Side-chain swaps in a minibinder against ribosomal RNA small subunit methyltransferase A

The target is ribosomal RNA small subunit methyltransferase A from Gammaproteobacteria. Its site combines nonpolar and polar side chains, mostly on helices and loops, with many arginines.

Target sequence: MKRRPRLGQHFLTDASVIQQIISTAAPGAGEHFVEIGPGRGALTGPLLSRGAVVHAVEIDPALAQELRERFPHERLSVHLADALEFDYSALEGIGVPDARLRLIGNLPYYLSTPLLFRLLQSAAGFRDMTVMLQREVAERLCASPGSGRYGRLSVTAAARCHAEPCFSVAPRAFEPRPRVHSMVVRLTPNSRYRIRRPDAFDRVVRQAFSQRRKTIANALRGLANKEQITAAGIDPTQRPEQIPVKAYLRLSEHLD

Starting binder, a helical design of 63 residues: MFYEEFKLLSEKEQEELEEIFEAYNREGSKALDKVEKRLKKMIKKQKNPEAKKFLEKVRDLLF

Structure prediction before any mutation:
């Protein structure tokens, strides 16, 4: 009985959608999954049935206890924690040292973007991440330069992962129903880009998109001068949404 | 963080913050300045120090 479920978790109830998410994630026996926001265990049960070792991260003590009671399973660990603050790196090496964790989650809609930023910081520790998001957030995650959705999330994700939209999910698959369609997205970390200066990169991108209506030269005042911007191959008169990920990476390497 | 701290807000404030999150996710890159202004206004009006710290944390997470 959660008051205001729209800000909280929308519980996945449609059996065919649950099966499709599990088939998309394709869990293998003995593989370690972090599950974010397990709720009442709609994905938890099927993951365990496929032989996965599940680390469920749940902030609600009542749901965490309910989950433990429903699945008194040796392969389930329920971590009562805030997913935004959880130390995912603490789970690295718990299983086979040369096998990376996998992630799955029906992300709470109100926190999906902050959670994605948090997960992207830990992306190299995951083999892949299968997440359900509001369609609009998924579009922003996957957006290309120049599109209306291209922003900080787009640049941050593309620098670290390949983001693949998998399938759409209608509101009727949830209780309570969300207002909008959802999208299942797979994120796969890749090494296409080397982020040599992660803190500088994050500062450049954050500042650029905080002032998106300005030219990049004006948006980055105090952080990068026109000479540094030009050395990165960027026209100083462009707006932040016109600049590709690789150019932001090069710029971060030219900062003092 | 979110569950317990969110309950520090009044019901009307909870509704406003929910609308801010929905707008943040819906608007994408084009109108985030307007969304941030809404959140800053909430912060400025907030009289409960713990609730105010929570809202500032939300601002830092989003912007």

All structures and binding effects described here, however plausible, are computed predictions and not measurements. Each mutant is made from, and compared with, the best design so far. Target residues are labelled as such, and all others belong to the binder.

1. Swapping glutamate 15 to tyrosine, tyrosine 24 to tryptophan and serine 29 to isoleucine has a strongly negative predicted effect. In the starting design, Glu15 grazes target Arg4, Tyr24 rests on target Thr113, and Ser29 hydrogen-bonds to target Tyr150 and Arg212. The mutant cannot be placed reliably on the target. Crowding by the larger side chains is possible, but no single swap can be blamed.

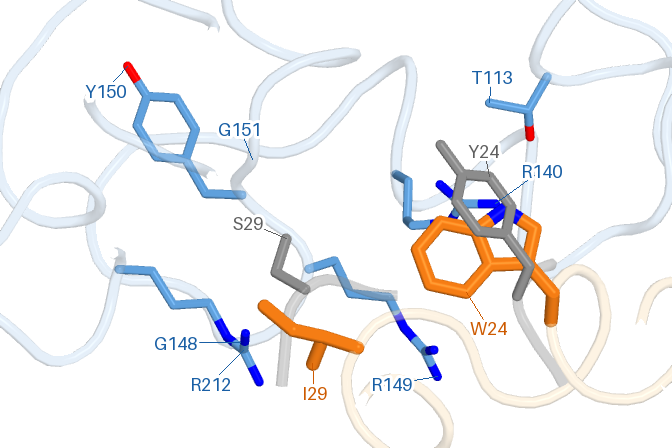
Serine 29 to isoleucine and tyrosine 24 to tryptophan near target Thr113 and Arg212, with old side chains gray, new ones orange and target residues blue. In every panel, a dashed line is a polar contact in that particular model; the discussion ignores those that don't recur across predictions.

2. Changing tyrosine 3 to methionine, arginine 26 to proline and aspartate 60 to lysine gives much lower predicted affinity. Tyr3 originally brushes target Ile59 and Asp60, while the backbones of Arg26 and Asp60 bond to target Arg149 and Arg206, respectively. No dependable complex emerges. Proline may distort helix 2, and lysine may repel target Arg206.

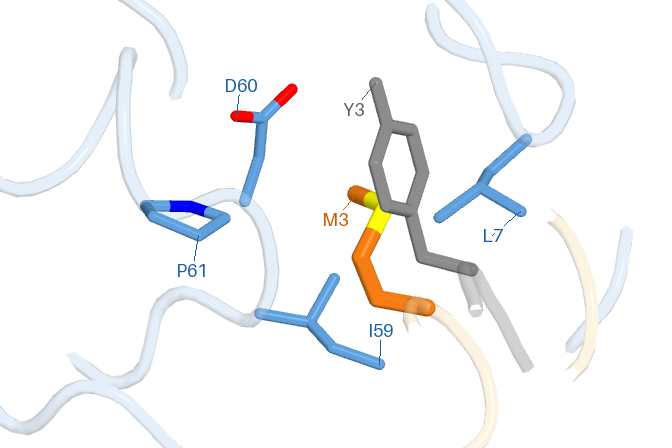
Tyrosine 3 to methionine beside target Leu7, Ile59 and Asp60.

3. With phenylalanine 6 to isoleucine and glutamate 15 to leucine, predicted affinity is essentially unchanged. Ile6 in helix 1 lies against target Leu7 as the ring did, and position 15 remains at the fringe of target Arg4. Another nonpolar side chain apparently serves at position 6, but neither swap is kept.

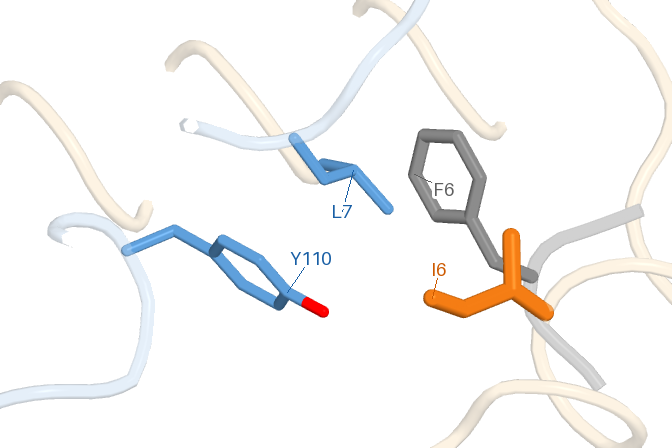
Phenylalanine 6 to isoleucine with target Leu7 and Tyr110.

4. Swapping phenylalanine 2 to tyrosine, lysine 30 to glutamine and phenylalanine 63 to glutamate is predicted to weaken binding. Tyr2 keeps target Leu111 but trades target Leu7 for target Leu84. Gln30 settles against target Arg212, and Glu63 retains the backbone bond to target Arg206. Elsewhere, Tyr24, Ser29 and Asp60 lose backbone hydrogen bonds to target arginines, suggesting a wider shift in fit.

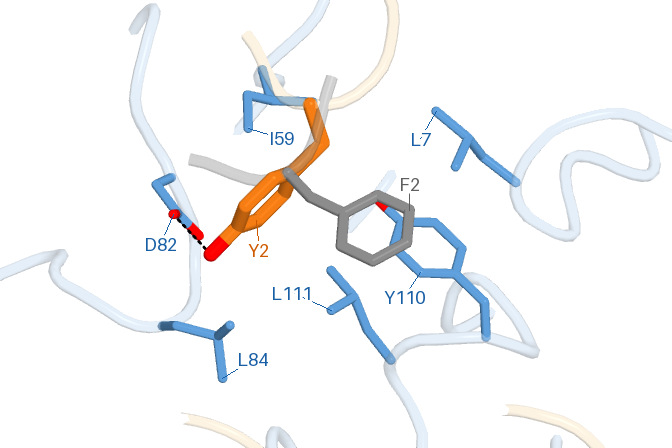
Phenylalanine 2 to tyrosine among target Leu7, Leu84 and Leu111.

5. On changing methionine 1 to tyrosine, asparagine 25 to tyrosine and lysine 57 to aspartate, the modelled interface deteriorates sharply. Asn25 in helix 2 had hydrogen-bonded to target Thr113, Gln134 and the Tyr109 backbone, and Lys57 had formed a salt bridge with target Glu85. The mutant's placement is uncertain. A ring may not fit the asparagine's niche, and aspartate would face a like charge.

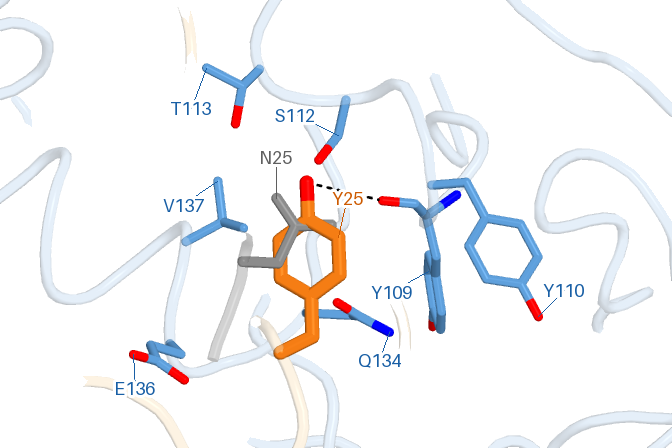
Asparagine 25 to tyrosine near target Tyr109, Thr113 and Gln134.

6. For asparagine 25 to leucine with leucine 62 to phenylalanine, predicted affinity is far lower. No trustworthy binding arrangement results. Leucine is close to asparagine in size but cannot make its side-chain hydrogen bonds. The larger ring at position 62, where leucine lay against target Pro114, may also contribute.

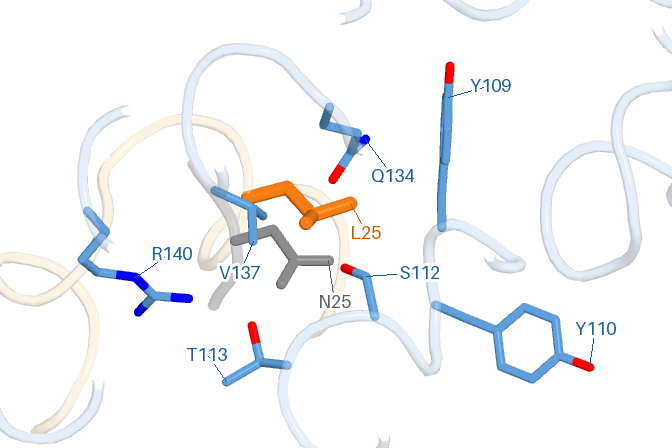
Asparagine 25 to leucine, superimposed on the earlier design's pose, near target Tyr109, Thr113 and Gln134.

7. The single swap of asparagine 25 to valine has a negative predicted effect. Valine contacts target Gln134 and Val137, and its backbone bonds to target Arg140, but the asparagine's hydrogen bonds disappear, as does the salt bridge from Glu18 to target Arg4. A preference for a compact polar side chain here would also fit the tyrosine and leucine mutants.

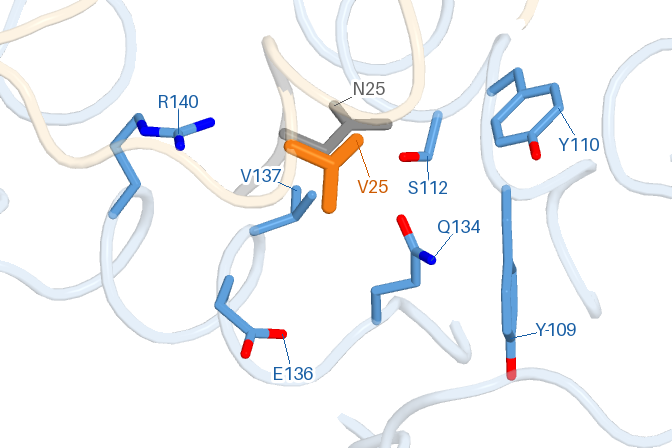
Asparagine 25 to valine with target Gln134, Val137 and Arg140.

8. Together, serine 29 to arginine, lysine 30 to histidine and aspartate 60 to glutamate are predicted to weaken binding. Arg29 gains a salt bridge to target Glu241 and a bond to the target Gly148 backbone, but gives up the serine's hydrogen bonds. His30 makes no lasting contact, and positions 26 and 60 lose their backbone bonds to target Arg149 and Arg206. The new charge pair apparently cannot offset these losses.

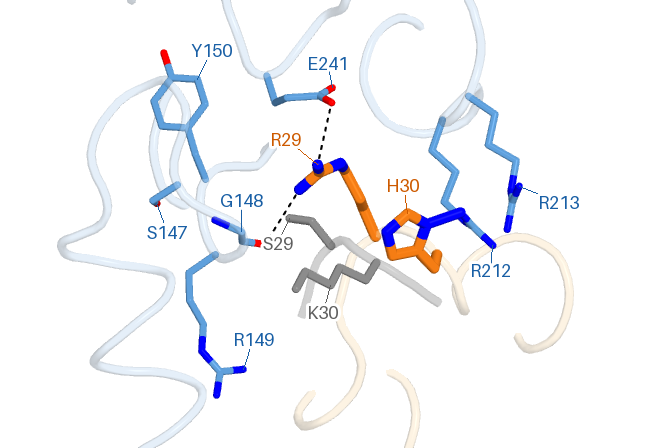
Serine 29 to arginine and lysine 30 to histidine near target Gly148, Arg212 and Glu241.

9. Swapping methionine 1 to asparagine gives much higher predicted affinity. The terminal residue exchanges a backbone bond to target Asp82 for packing against target Ile59, and Phe6 reaches target Pro5. Meanwhile, Glu18 loses its salt bridge to target Arg4, and Asn25 its bond to target Thr113. The binder's amino end may sit more comfortably, though these contacts hardly explain so large a gain. This mutant becomes the best design so far.

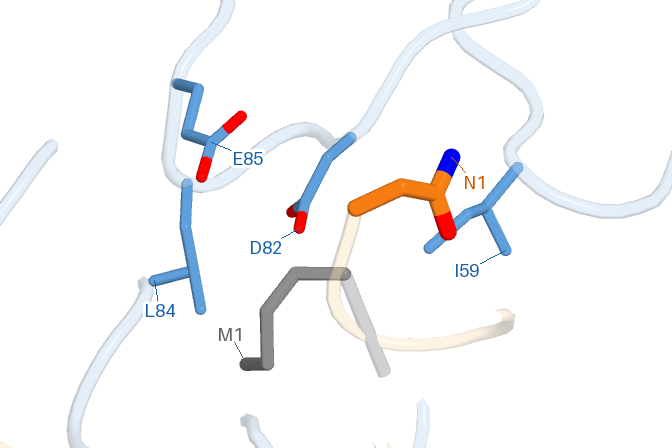
Methionine 1 to asparagine beside target Ile59 and Asp82.

10. With phenylalanine 21 to methionine, the modelled interface deteriorates. Both side chains reach from helix 2 to target Tyr110 and Leu111. Asn25 gains hydrogen bonds to target Thr113 and Arg140, while Phe6 leaves target Pro5. These mixed changes offer no clear cause, and the swap is set aside.

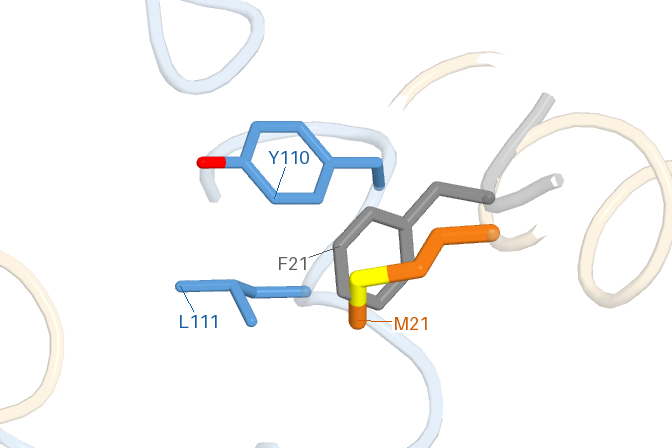
Phenylalanine 21 to methionine against target Tyr110 and Leu111.

11. Changing tyrosine 24 to methionine is predicted to weaken binding greatly. The backbone bond from position 24 to target Arg140 survives, but the packing against target Thr113 does not. Glu27 also loses its backbone bonds to target Arg140 and Arg149, and Phe6 parts from target Pro5. The tyrosine probably both covers the target surface and helps position the loop after helix 2.

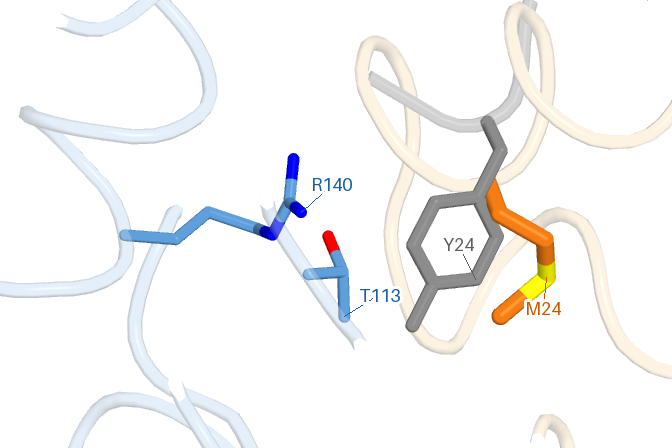
Tyrosine 24 to methionine with target Thr113 and Arg140.

12. For tyrosine 3 to leucine, serine 29 to valine and lysine 30 to serine, the predicted effect is positive. Leu3 lies against target Ile59 and Asp60, whereas tyrosine met target Leu7 and Ile59. Val29 in helix 3 forfeits the hydroxyl bond to target Tyr150, but keeps its backbone bonds and adds packing against target Arg149 and Arg212, whose side chains offer nonpolar stems as well as charge. Ser30 stays peripheral. All three swaps are carried forward, with their separate contributions unresolved.

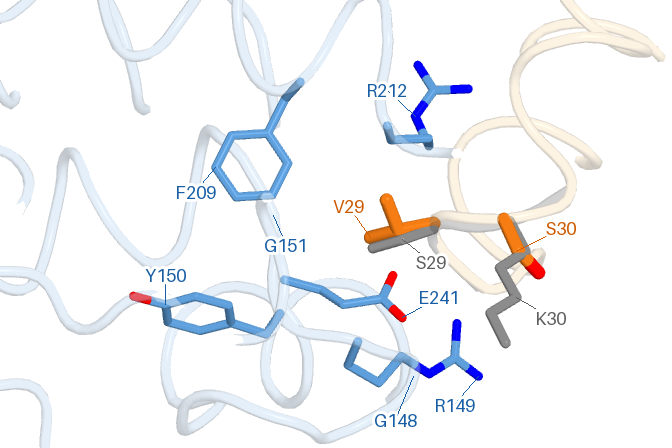
Serine 29 to valine and lysine 30 to serine near target Gly148, Arg149 and Arg212.

13. When phenylalanine 21 to methionine is paired with arginine 26 to glutamine, the modelled interface improves. Met21 touches target Tyr110 but not target Leu111. Gln26 keeps the backbone bond to target Arg149 and adds packing and a hydrogen bond with target Glu136, while Glu22 gains a bond to target Gln134. Since Met21 alone was unfavorable, glutamine is the likelier source of the gain, although the surrounding design has also changed. Both swaps are kept.

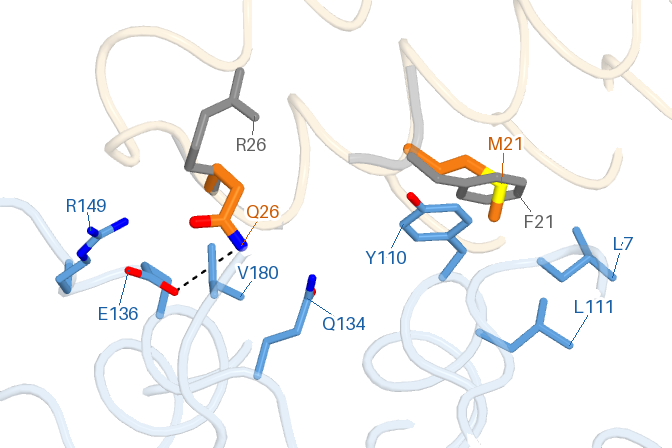
Arginine 26 to glutamine and phenylalanine 21 to methionine with target Tyr110, Glu136 and Arg149.

14. Swapping phenylalanine 2 to arginine, glutamate 27 to aspartate and glycine 28 to glutamine leaves predicted affinity far lower. Arg2 pairs with target Asp82 but abandons target Leu7 and Leu84. Asp27 forms salt bridges with target Arg140 and Arg212 in place of backbone bonds to target Arg140 and Arg149, and Gln28 only skims target Glu136. Added salt bridges seem a poor exchange for nonpolar packing and a closely held loop backbone.

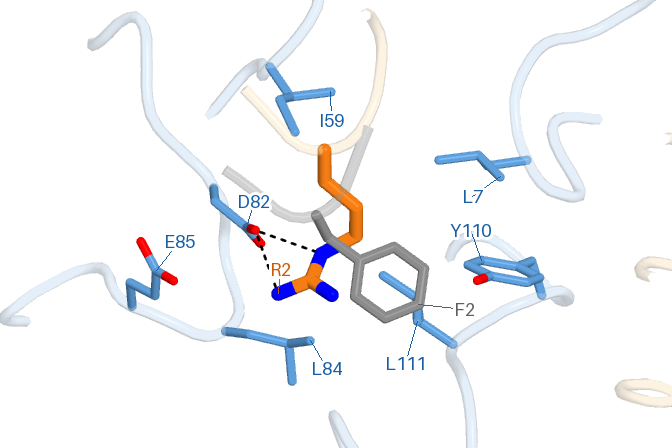
Phenylalanine 2 to arginine among target Leu7, Asp82, Leu84 and Leu111.

15. The combination of leucine 3 to phenylalanine, glutamate 18 to lysine and glutamate 22 to aspartate has a large negative predicted effect. Phe3 contacts target Leu7 and Ile59. Lys18 loses the salt bridge to target Arg4 and the bond to the target Leu7 backbone. The shorter Asp22 pairs with target Arg179 instead of bonding to target Gln134, and Gln26 releases target Glu136. Charge reversal beside the target's arginines is a plausible cause, though not an isolated one.

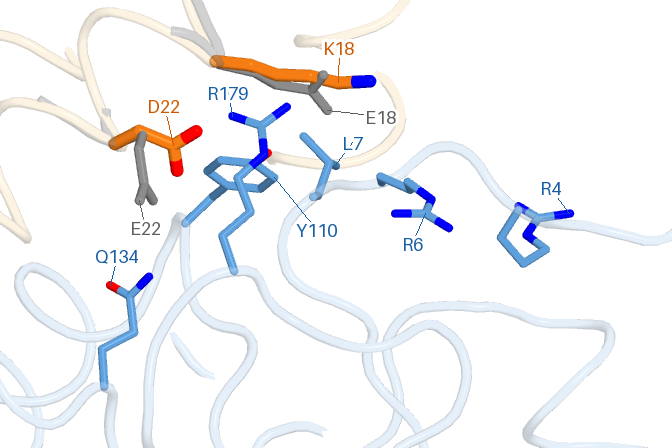
Glutamate 18 to lysine and glutamate 22 to aspartate near target Arg4, Tyr110, Gln134 and Arg179.

16. Changing glutamate 15 to aspartate, glycine 28 to proline and aspartate 60 to serine is predicted to strengthen binding. Where Glu15 made only marginal contact, Asp15 forms salt bridges with target Arg4 and Arg6. Gln14 also meets target Arg6, although Glu18 loses its bridge to target Arg4. Pro28 adds no contact but may stiffen the loop. Ser60 keeps the backbone bond to target Arg206 without the salt bridge. The three swaps share the credit and are carried forward.

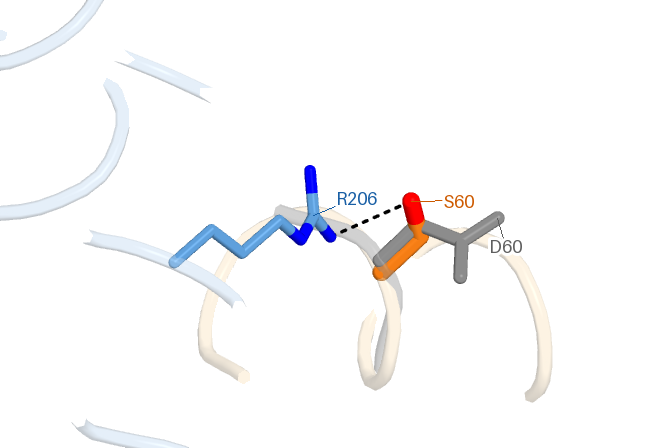
Aspartate 60 to serine beside target Arg206.

17. After swapping leucine 3 to proline and leucine 62 to asparagine, the modelled interface deteriorates severely. Position 3 moves from target Ile59 and Asp60 to target Leu7, and neighboring Phe2 loses its backbone bond to target Asp82. Gln14 and Glu22 also lose packing. Proline may reshape the start of helix 1, while Asn62, still against target Pro114, offers a polar group to a nonpolar ring.

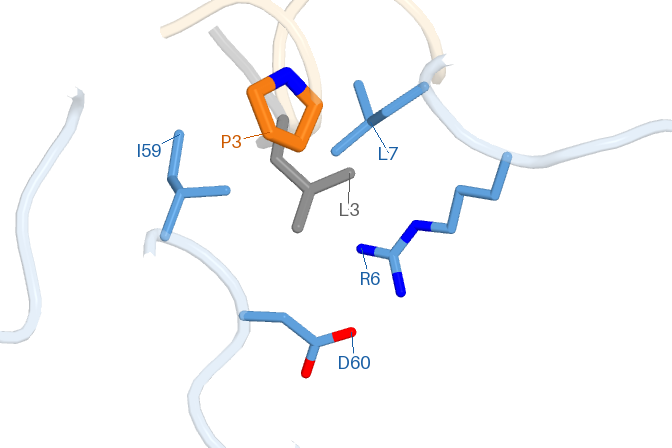
Leucine 3 to proline with target Leu7, Ile59 and Asp60.

18. With phenylalanine 2 to serine and leucine 3 to glutamine, predicted affinity is much lower. Ser2 hydrogen-bonds to target Asp82 but loses the ring's packing against target Leu7, Leu84 and Leu111, and Gln3 retains only target Ile59. New backbone bonds from Leu61 and Leu62 to target Arg152 do not compensate, which again suggests that the target's leucine cluster needs a nonpolar partner.

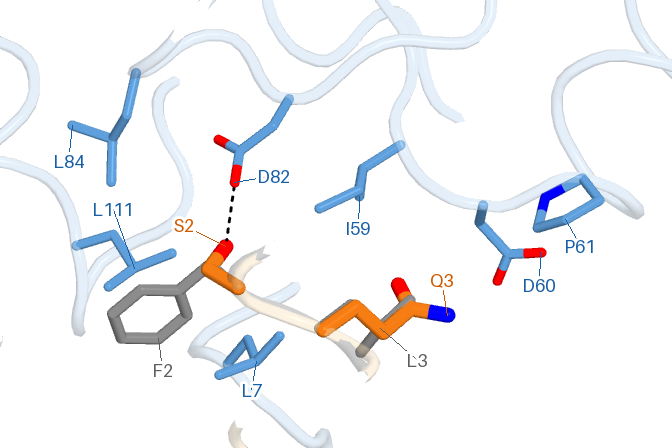
Phenylalanine 2 to serine and leucine 3 to glutamine near target Leu7, Ile59, Asp82 and Leu84.

The best design overall is mutant 16, with a confidently modelled interface and much higher predicted affinity than the starting binder. Its accumulated swaps give Asn1, Leu3, Asp15, Met21, Gln26, Pro28, Val29, Ser30 and Ser60.

Final sequence: NFLEEFKLLSEKEQDELEEIMEAYNQEPVSALDKVEKRLKKMIKKQKNPEAKKFLEKVRSLLF

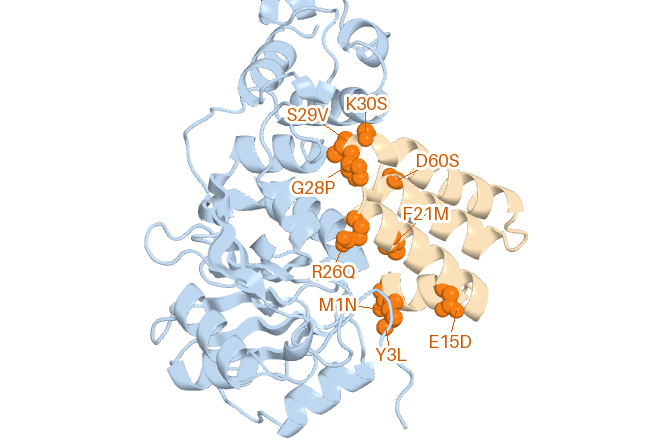
The whole final complex, with the target pale blue, the binder pale orange and side chains that differ from the start as orange spheres.

At the binder's amino end, the predictions favor asparagine over methionine at position 1, the only swap to give a large gain alone. They also favor a nonpolar ring at position 2 against target Leu7, Leu84 and Leu111, with Leu3 beside target Ile59. In helix 2, single swaps support an aromatic Tyr24 on target Thr113 and a small, hydrogen-bonding Asn25 at target Tyr109 and Gln134.

Evidence from combined swaps is less direct. It favors acidic residues at positions 15 and 18 facing target Arg4 and Arg6, Glu22 reaching target Gln134, and neutral Gln26 by target Glu136. The stretch from position 24 to a compact Val29 presents backbone groups to target Arg140, Gly148, Arg149 and Arg212. In helix 4, the favored design keeps Lys57 opposite target Glu85, and Leu61 and Leu62 on target Pro114.

The predictions argue against polar replacements for Phe2, loss of the Tyr24 ring or the Asn25 amide and, more tentatively, charge reversal at position 18 or 57. Proline is accepted in the loop at position 28 but appears only in unfavorable mutants at helical positions 3 and 26. New salt bridges are not favored when they come at the cost of nonpolar packing or backbone hydrogen bonds.